# Fitting a minibinder to a mixed surface on YycF

This site on the Paracoccus transcriptional regulatory protein YycF posed a problem of mixed chemistry. One helix presents alanine, isoleucine and phenylalanine side chains, with asparagine, arginine and lysine close by. A binder has to cover the greasy patch without stranding polar groups, which pay a price for leaving water unless they find new partners.

Target sequence: MLDILMIEDEPNIAEAVRFILSREGWQVALHGDGLGGIEAIRGAKPRLVILDVMLPHRSGTEILAELRGDHDPSLAATPVLMLTARGQAGLEMPQADAVLAKPFANNDLRAMVRRMLV

Starting design, a 94-residue minibinder: NSSSSSDEKYAGLSPEEREKLMAKERFEGMLRMYRDIFFDYLDDYKNLKKMIKKGEGDKKDLKKKAKKVKKDMKSMFKQFPPEAKKFTLESLAQ

In silico complex, binder last:
Amino acid sequence: MLDILMIEDEPNIAEAVRFILSREGWQVALHGDGLGGIEAIRGAKPRLVILDVMLPHRSGTEILAELRGDHDPSLAATPVLMLTARGQAGLEMPQADAVLAKPFANNDLRAMVRRMLV
Amino acid sequence: NSSSSSDEKYAGLSPEEREKLMAKERFEGMLRMYRDIFFDYLDDYKNLKKMIKKGEGDKKDLKKKAKKVKKDMKSMFKQFPPEAKKFTLESLAQ
């Protein structure tokens, strides 16, 4: 069972996140492009998606919107942590369950994911 | 907030200047992520070594755990990007 699917096009960030979260005992898979992102979510049915806003070919916000519109209610309700270039009070992500600005502290990422996975 | 102070350094910048500064900040944040991953392992190793010296717990079990932590730390470090390796080593020298 996959715990976390991360959709992030910067491989060094994706790998660092995988190191951080895998040490907690969670299974993490990586998807490196906005293209195929929704298909990766549908295929893996992860407990949590970590989704970068800025992706080539298809933005994280577009993927999130498509996920929330999925006809499968359990998939559409998948918890999503959005990664942004910078956290701002004015930047709204109403369809996301949480938002974390890059750069982030490793402990903030761990705490956020732990909270979202129960 | 403190984040509004950070946002002021972008004010007055051209789109190109802003993108360069934001890219630099992302790169530096990435380096810190890797450094902190390495130091988490190092701290675990040091704590196990302290417990062994103090005779706390099962010495044989603690030595086994310390070897595993050290092995995992070295294997992980080999996978670090070159710049993250350099940054981490510079941090150790302090």
């Amino acid at each position: 069972m996959l715990d976390i699917l991360m959709i992030e096009d910067e491989p060094n960030i994706a790998e660092a996140v995988r190191f951080i979260l895998s040490r907690e005992g969670w299974q993490v898979a990586l998807h490196g492009d906005g293209l195929g992102g929704i298909e990766a979510i549908r295929g893996a049915k992860p407990r949590l998606v970590i989704l970068d806003v800025m992706l080539p070919h298809r933005s994280g916000t577009e993927i999130l919107a498509e996920l929330r519109g999925d006809h499968d209610p359990s998939l559409a309700a998948t918890p999503v942590l959005m990664l942004t270039a910078r956290g701002q009070a004015g930047l709204e992500m109403p369809q996301a369950d949480a938002v974390l600005a890059k750069p982030f502290a490793n402990n903030d990422l761990r705490a956020m994911v732990r909270r979202m996975l129960v | 907030n403190s984040s509004s102070s950070s946002d002021e350094k972008y004010a007055g910048l051209s789109p190109e200047e802003r993108e360069k500064l934001m890219a630099k900040e992302r790169f530096e944040g990435m380096l810190r992520m890797y450094r902190d991953i390495f130091f988490d392992y190092l701290d675990d190793y040091k704590n196990l070594k302290k417990m062994i010296k103090k005779g706390e717990g099962d010495k044989k079990d603690l030595k086994k755990k310390a070897k595993k932590v050290k092995k995992d730390m070295k294997s992980m470090f080999k996978q670090f990007p070159p710049e993250a390796k350099k940054f981490t080593l510079e941090s150790l020298a302090q």

All structures and contacts here were computed, and every verdict on binding came from a prediction of interface quality, not from a measurement.

In the starting model, the binder's second helix laid M30, M33, Y34 and I37 across the target's N12, I13, A16, F19, I20 and F104. Farther along that helix, D40 and D44 formed salt bridges with target R110 and R23, respectively. Binder M76 and Q79, on the third helix, also met target F19. Each step made one substitution in the binder and compared the result with the incumbent, the best design up to that point.

## 1. M76V

The M76V variant outperformed the starting design in silico and became the incumbent. Methionine at this third-helix position had packed against target F19, and valine did the same. A shorter, less flexible side chain may have been easier to accommodate beside the ring, but the contacts themselves did not explain the gain.

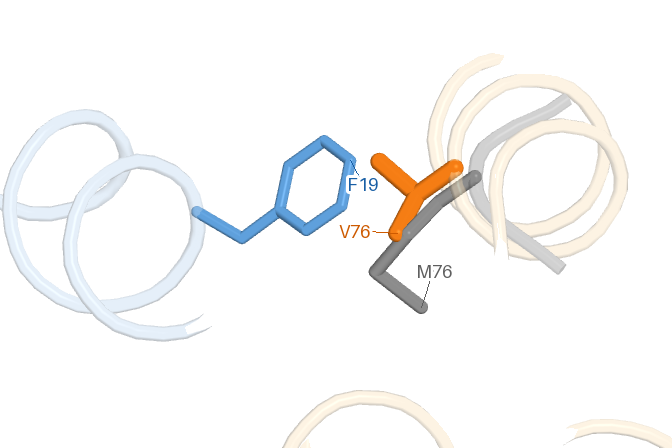
M76V beside target F19, with the old side chain in gray, the new one in orange and the target residue in blue. The close-ups each come from a single predicted structure, whose polar contacts are dashed; the discussion ignores those that don't recur across predictions.

## 2. D36G

D36G left predicted binding about where it was, and the incumbent stayed. The aspartate, on the second helix, had only grazed target N106, as did the glycine. Since the whole side chain could go, its carboxylate probably contributed little to the interface.

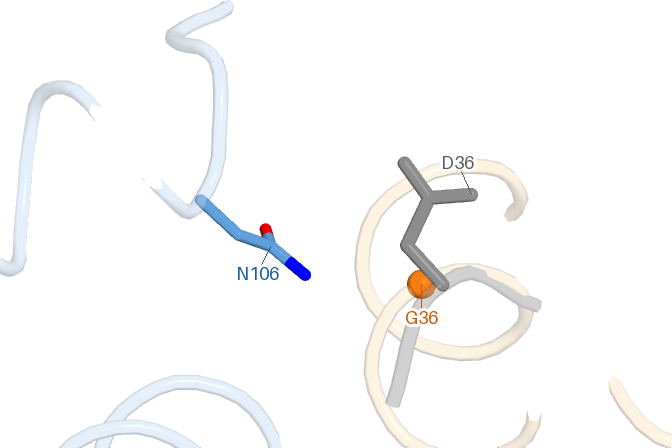
D36G near target N106.

## 3. E25D

With E25D, the design performed on a par with the incumbent in silico and was not kept. This second-helix glutamate had brushed target P103, whereas aspartate, one methylene shorter, made no consistent contact with the target. So faint a touch was apparently dispensable.

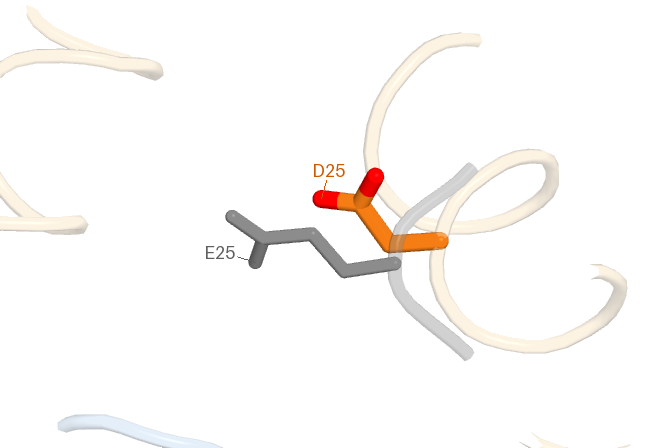
E25D, with no target residue close enough to be drawn.

## 4. E25M

E25M had no appreciable effect on predicted binding, so glutamate remained. Methionine exchanged the glancing contact with target P103 for an equally tenuous one with target R86. Together with the aspartate result, this suggested a peripheral position, indifferent to both length and charge among the residues tried.

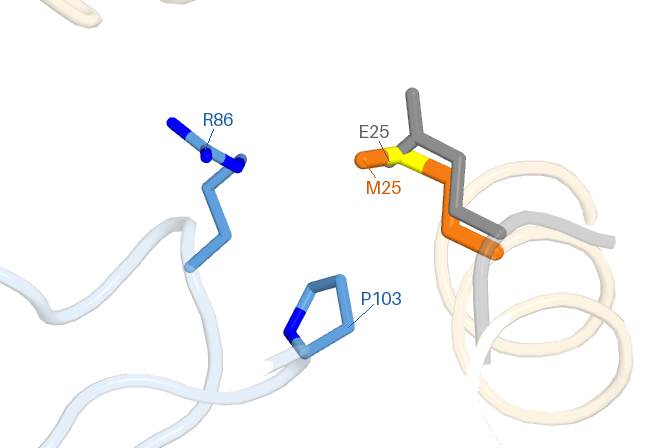
E25M with target R86 and P103.

## 5. Q79M

The Q79M variant was predicted to bind about as well as the incumbent and was set aside. Glutamine and methionine both rested against target F19 from the third helix. A more hydrophobic neighbor might seem a natural match for phenylalanine, but the methylenes of glutamine may already have supplied what packing this spot offered.

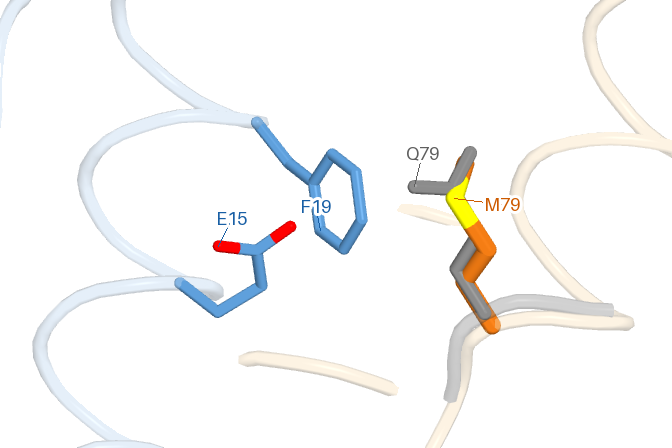
Q79M with target E15 and F19.

## 6. P81R

P81R was predicted to diminish binding sharply and was discarded. The proline, in a loop after the third helix, had packed against target N12, while arginine found no stable partner on the target.

Contacts appeared elsewhere: binder D40 packed against target R23, binder Y41 hydrogen-bonded to the backbone of target F19, and binder Q79 hydrogen-bonded to target N12. These did not make up the loss. Proline restricts the backbone as well as offering a compact nonpolar surface, so its removal may have loosened the loop and changed how the binder sat.

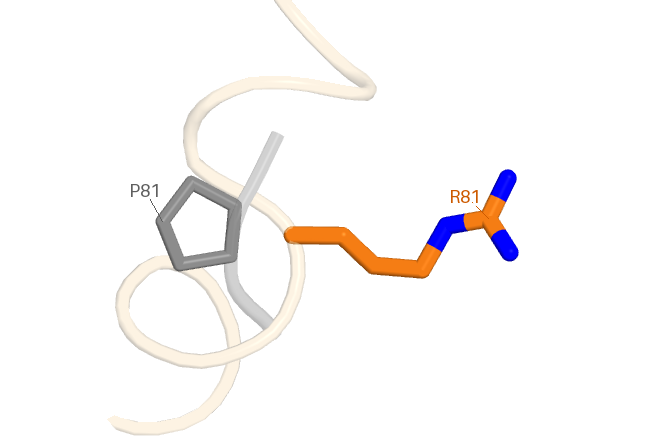
P81R, with the old binder laid onto the new pose and no target residue close enough to be drawn.

## 7. F80V

F80V underperformed the incumbent in silico by a wide margin, and phenylalanine was retained. This loop residue had made only marginal contact with target F19, and valine made no lasting contact at all. That small change hardly accounted for so large a drop. One possibility is that the ring supported the binder's own packing, holding nearby interface residues in place.

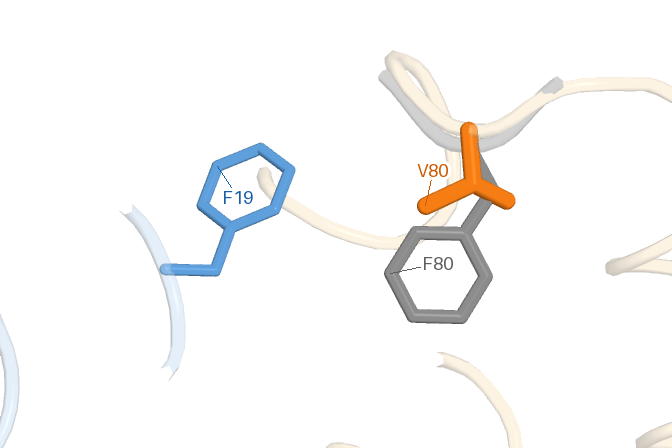
F80V near target F19.

## 8. Y34M

The Y34M variant was predicted to bind far worse and was rejected. From the second helix, tyrosine had packed against target N12, A16 and F19 and formed hydrogen bonds with the backbone of N12 and A16. Methionine preserved only the packing on A16.

Tyrosine offers a broad, rigid ring together with a polar hydroxyl, a good match for a surface where nonpolar side chains adjoin accessible backbone. Hydrophobicity alone seemed insufficient, although the substitution could not separate lost packing from lost hydrogen bonding.

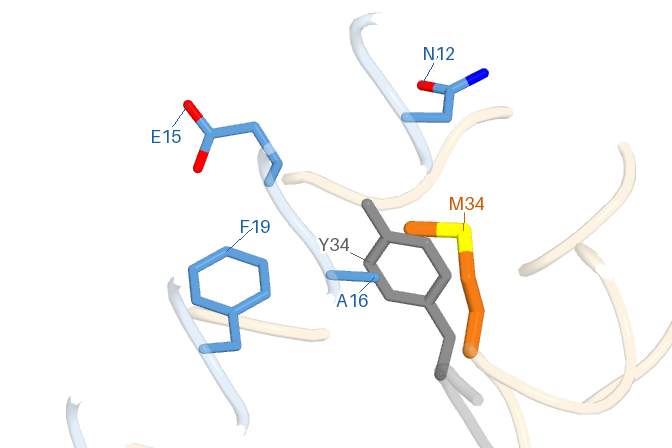
Y34M with target N12, E15, A16 and F19.

## 9. Y34K

Y34K also caused a steep fall in predicted binding and was dropped. In place of the tyrosine's well-defined fit against target N12, A16 and F19, the model gave no reliable placement for the binder. Lysine can donate hydrogen bonds, but it lacks the flat ring, and its charge would probably be costly to bury against this patch.

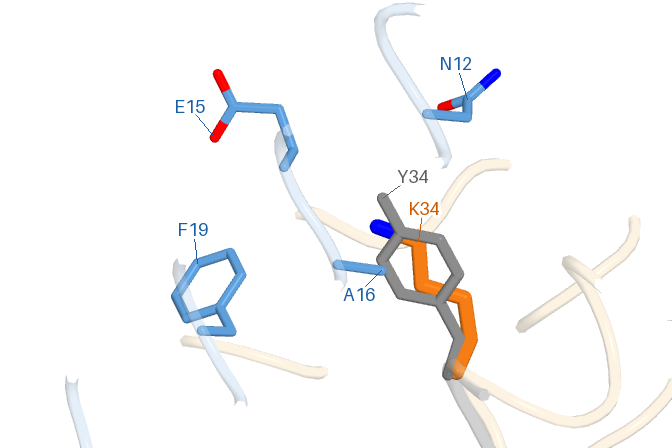
Y34K with target N12, E15, A16 and F19.

## 10. Y34G

Substituting glycine, Y34G, was predicted to diminish binding severely, and the incumbent stood. Again the binder could not be positioned with confidence, so no new contacts could be assigned. Glycine removed the side chain that had covered target N12, A16 and F19, and it may also have weakened the helix. The simplest reading of all three replacements was that the interface depended on the shape and chemistry of the tyrosine.

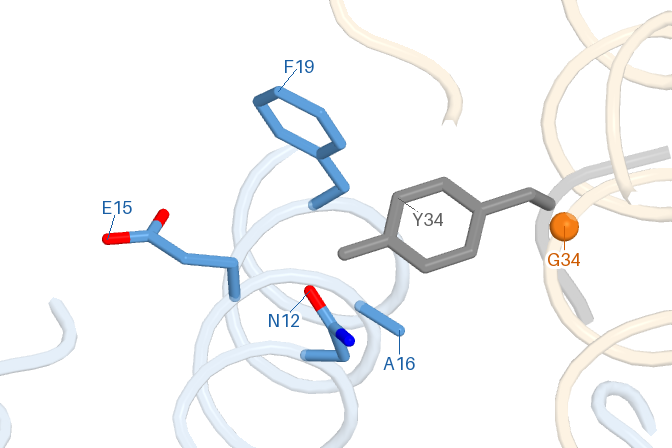
Y34G with target N12, E15, A16 and F19.

## 11. R26I

R26I was predicted to boost binding, and it joined M76V in the new incumbent. The arginine, on the second helix, had only skimmed target E10, without forming a salt bridge. Isoleucine instead packed against target K102.

Lysine carries a hydrocarbon stretch beneath its charged tip, and a branched nonpolar residue can lie against it. The gain plausibly came from that packing, perhaps helped by the removal of a positive charge near K102.

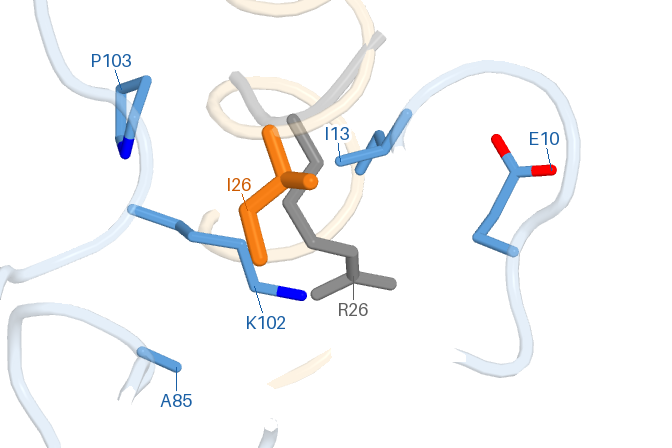
R26I with target E10, I13, A85, K102 and P103.

## 12. Q79K

The Q79K variant roughly matched the new incumbent in silico and was not adopted. Lysine lay against target F19, just as glutamine had. An amide, a thioether and now an amine had all been tolerated here, suggesting that the contact relied on the aliphatic stem these side chains share.

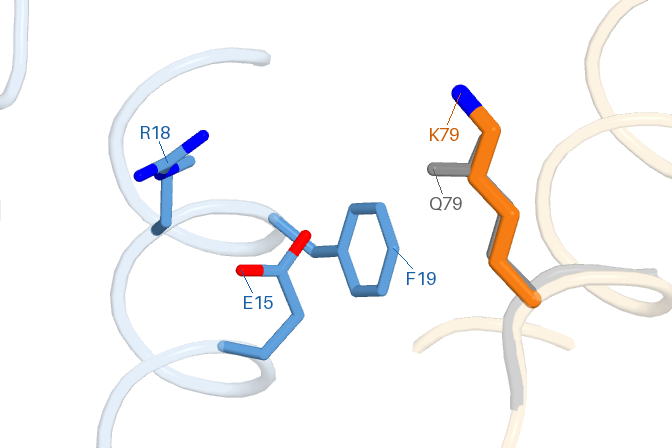
Q79K with target E15, R18 and F19.

## 13. N1S

Predicted binding was essentially unchanged by N1S, which was not carried forward. Neither asparagine nor serine at the binder's N-terminus engaged the target in any sustained way. Swapping small polar residues outside the interface offered little to gain or lose.

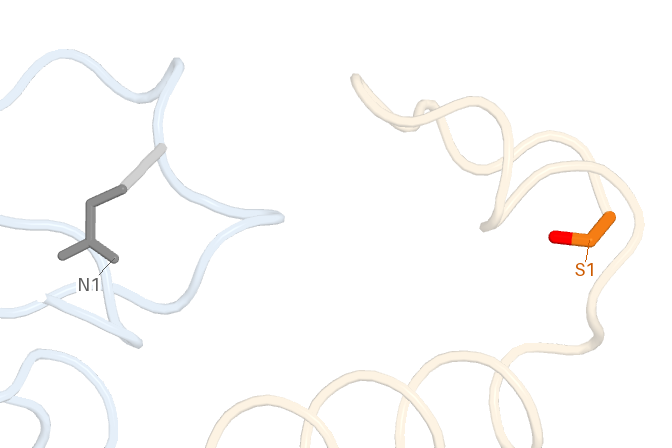
N1S, with the old binder laid onto the new pose and no target residue close enough to be drawn.

## 14. R18M

R18M neither outperformed nor underperformed the incumbent to any real degree in silico, so arginine stayed. Binder R18, on the second helix, had just reached target G87 in a loop, and methionine lost that fleeting contact. Unlike the isoleucine at position 26, this nonpolar replacement for arginine found no target surface to settle against.

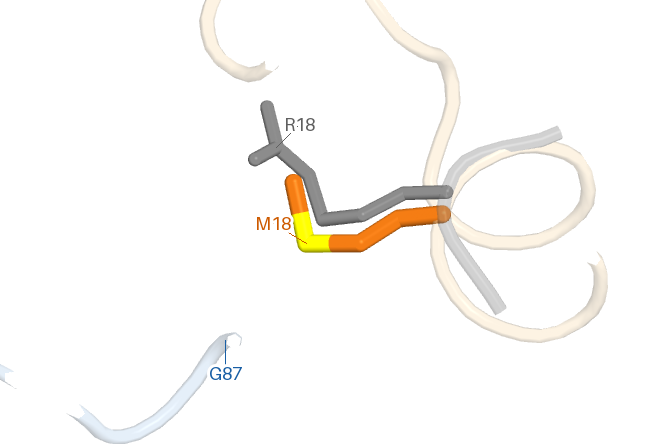
R18M near target G87.

## 15. V76E

The V76E variant was predicted to bind about as well as the incumbent, which kept its valine. Glutamate still packed against target F19, and binder F80 now packed against that ring too.

This result cautioned against crediting the first step to hydrophobicity, since a charged residue served about as well as valine. Glutamate may have offered its methylenes to the ring while keeping its carboxylate in water, or the closer approach of F80 may have offset a cost. Why methionine had fared worse remained unclear.

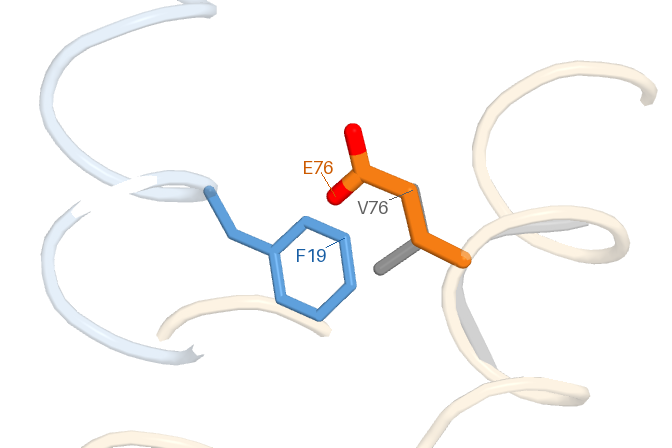
V76E beside target F19.

## 16. I37K

I37K underperformed heavily in silico and was discarded. Isoleucine, one helical turn from binder Y34, had nestled against target A16, F19 and I20. With lysine there, the model yielded no trustworthy arrangement of the complex. Those target side chains offer nothing to satisfy an ammonium group, so the likely explanation was a buried charge combined with the loss of a snug, branched fit.

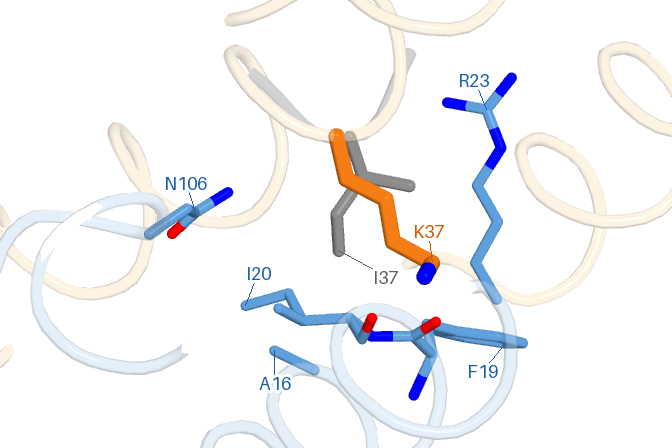
I37K, with the variant laid onto the earlier design's pose, near target A16, F19, I20, R23 and N106.

## 17. K9L

K9L made little difference to predicted binding and was left out. Neither the lysine nor the leucine, on the binder's first helix, held a contact with the target. The added hydrophobic surface apparently had nothing there to cover.

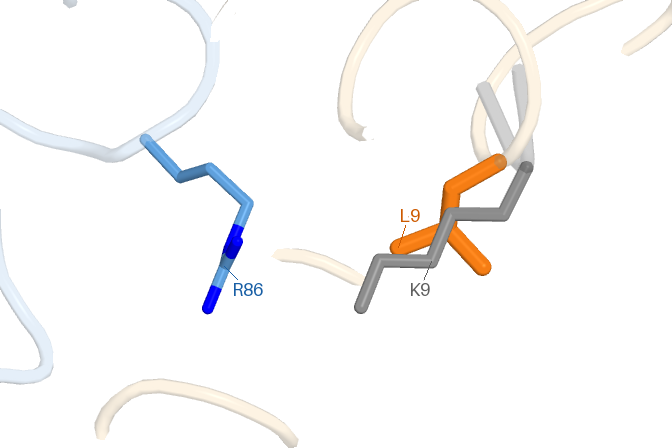
K9L with target R86.

## The resulting design

The best design carried M76V and R26I. It was predicted to bind far better than the starting design, and its interface was modelled with confidence.

Final sequence: NSSSSSDEKYAGLSPEEREKLMAKEIFEGMLRMYRDIFFDYLDDYKNLKKMIKKGEGDKKDLKKKAKKVKKDMKSVFKQFPPEAKKFTLESLAQ

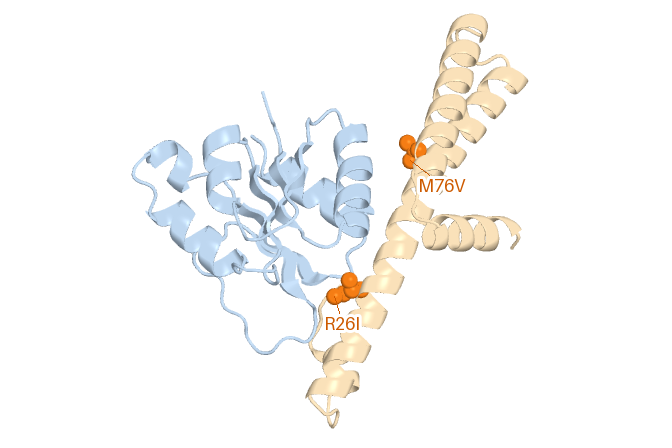
The whole final complex, with the target in pale blue, the binder in pale orange and the side chains that differ from the start as orange spheres.

## What this target wants from a binder

The predictions favored a helix laid across target N12, A16, F19 and I20, anchored by binder Y34 and I37. Position 34 favored tyrosine, which combined aromatic packing with hydrogen bonds to the target backbone. Position 37 favored the nonpolar, branched isoleucine over lysine. Binder F80 and P81 were also worth preserving, possibly for their hold on the binder's own shape.

Toward the edge, the predictions preferred isoleucine to arginine at binder position 26, against target K102. Beside target F19, position 76 favored valine over methionine and accepted glutamate, while position 79 accepted glutamine, methionine or lysine. The substitutions tried at positions 1, 9, 18, 25 and 36 mattered little.

Other binder residues belonged to the final interface but were never varied, so their importance remained untested. M30 packed against target N12 and I13, and M33 against A16 and F104, with a backbone hydrogen bond to N106. Y41 lay against target R23, while the acidic D40 and D44 paired with target R110 and R23.

The predictions argued against putting charge into the central patch, giving up the ring of Y34 or F80, or replacing the loop proline with arginine. Extra hydrophobicity brought no automatic reward, and among the substitutions tried, it helped only where it came with a new packing contact.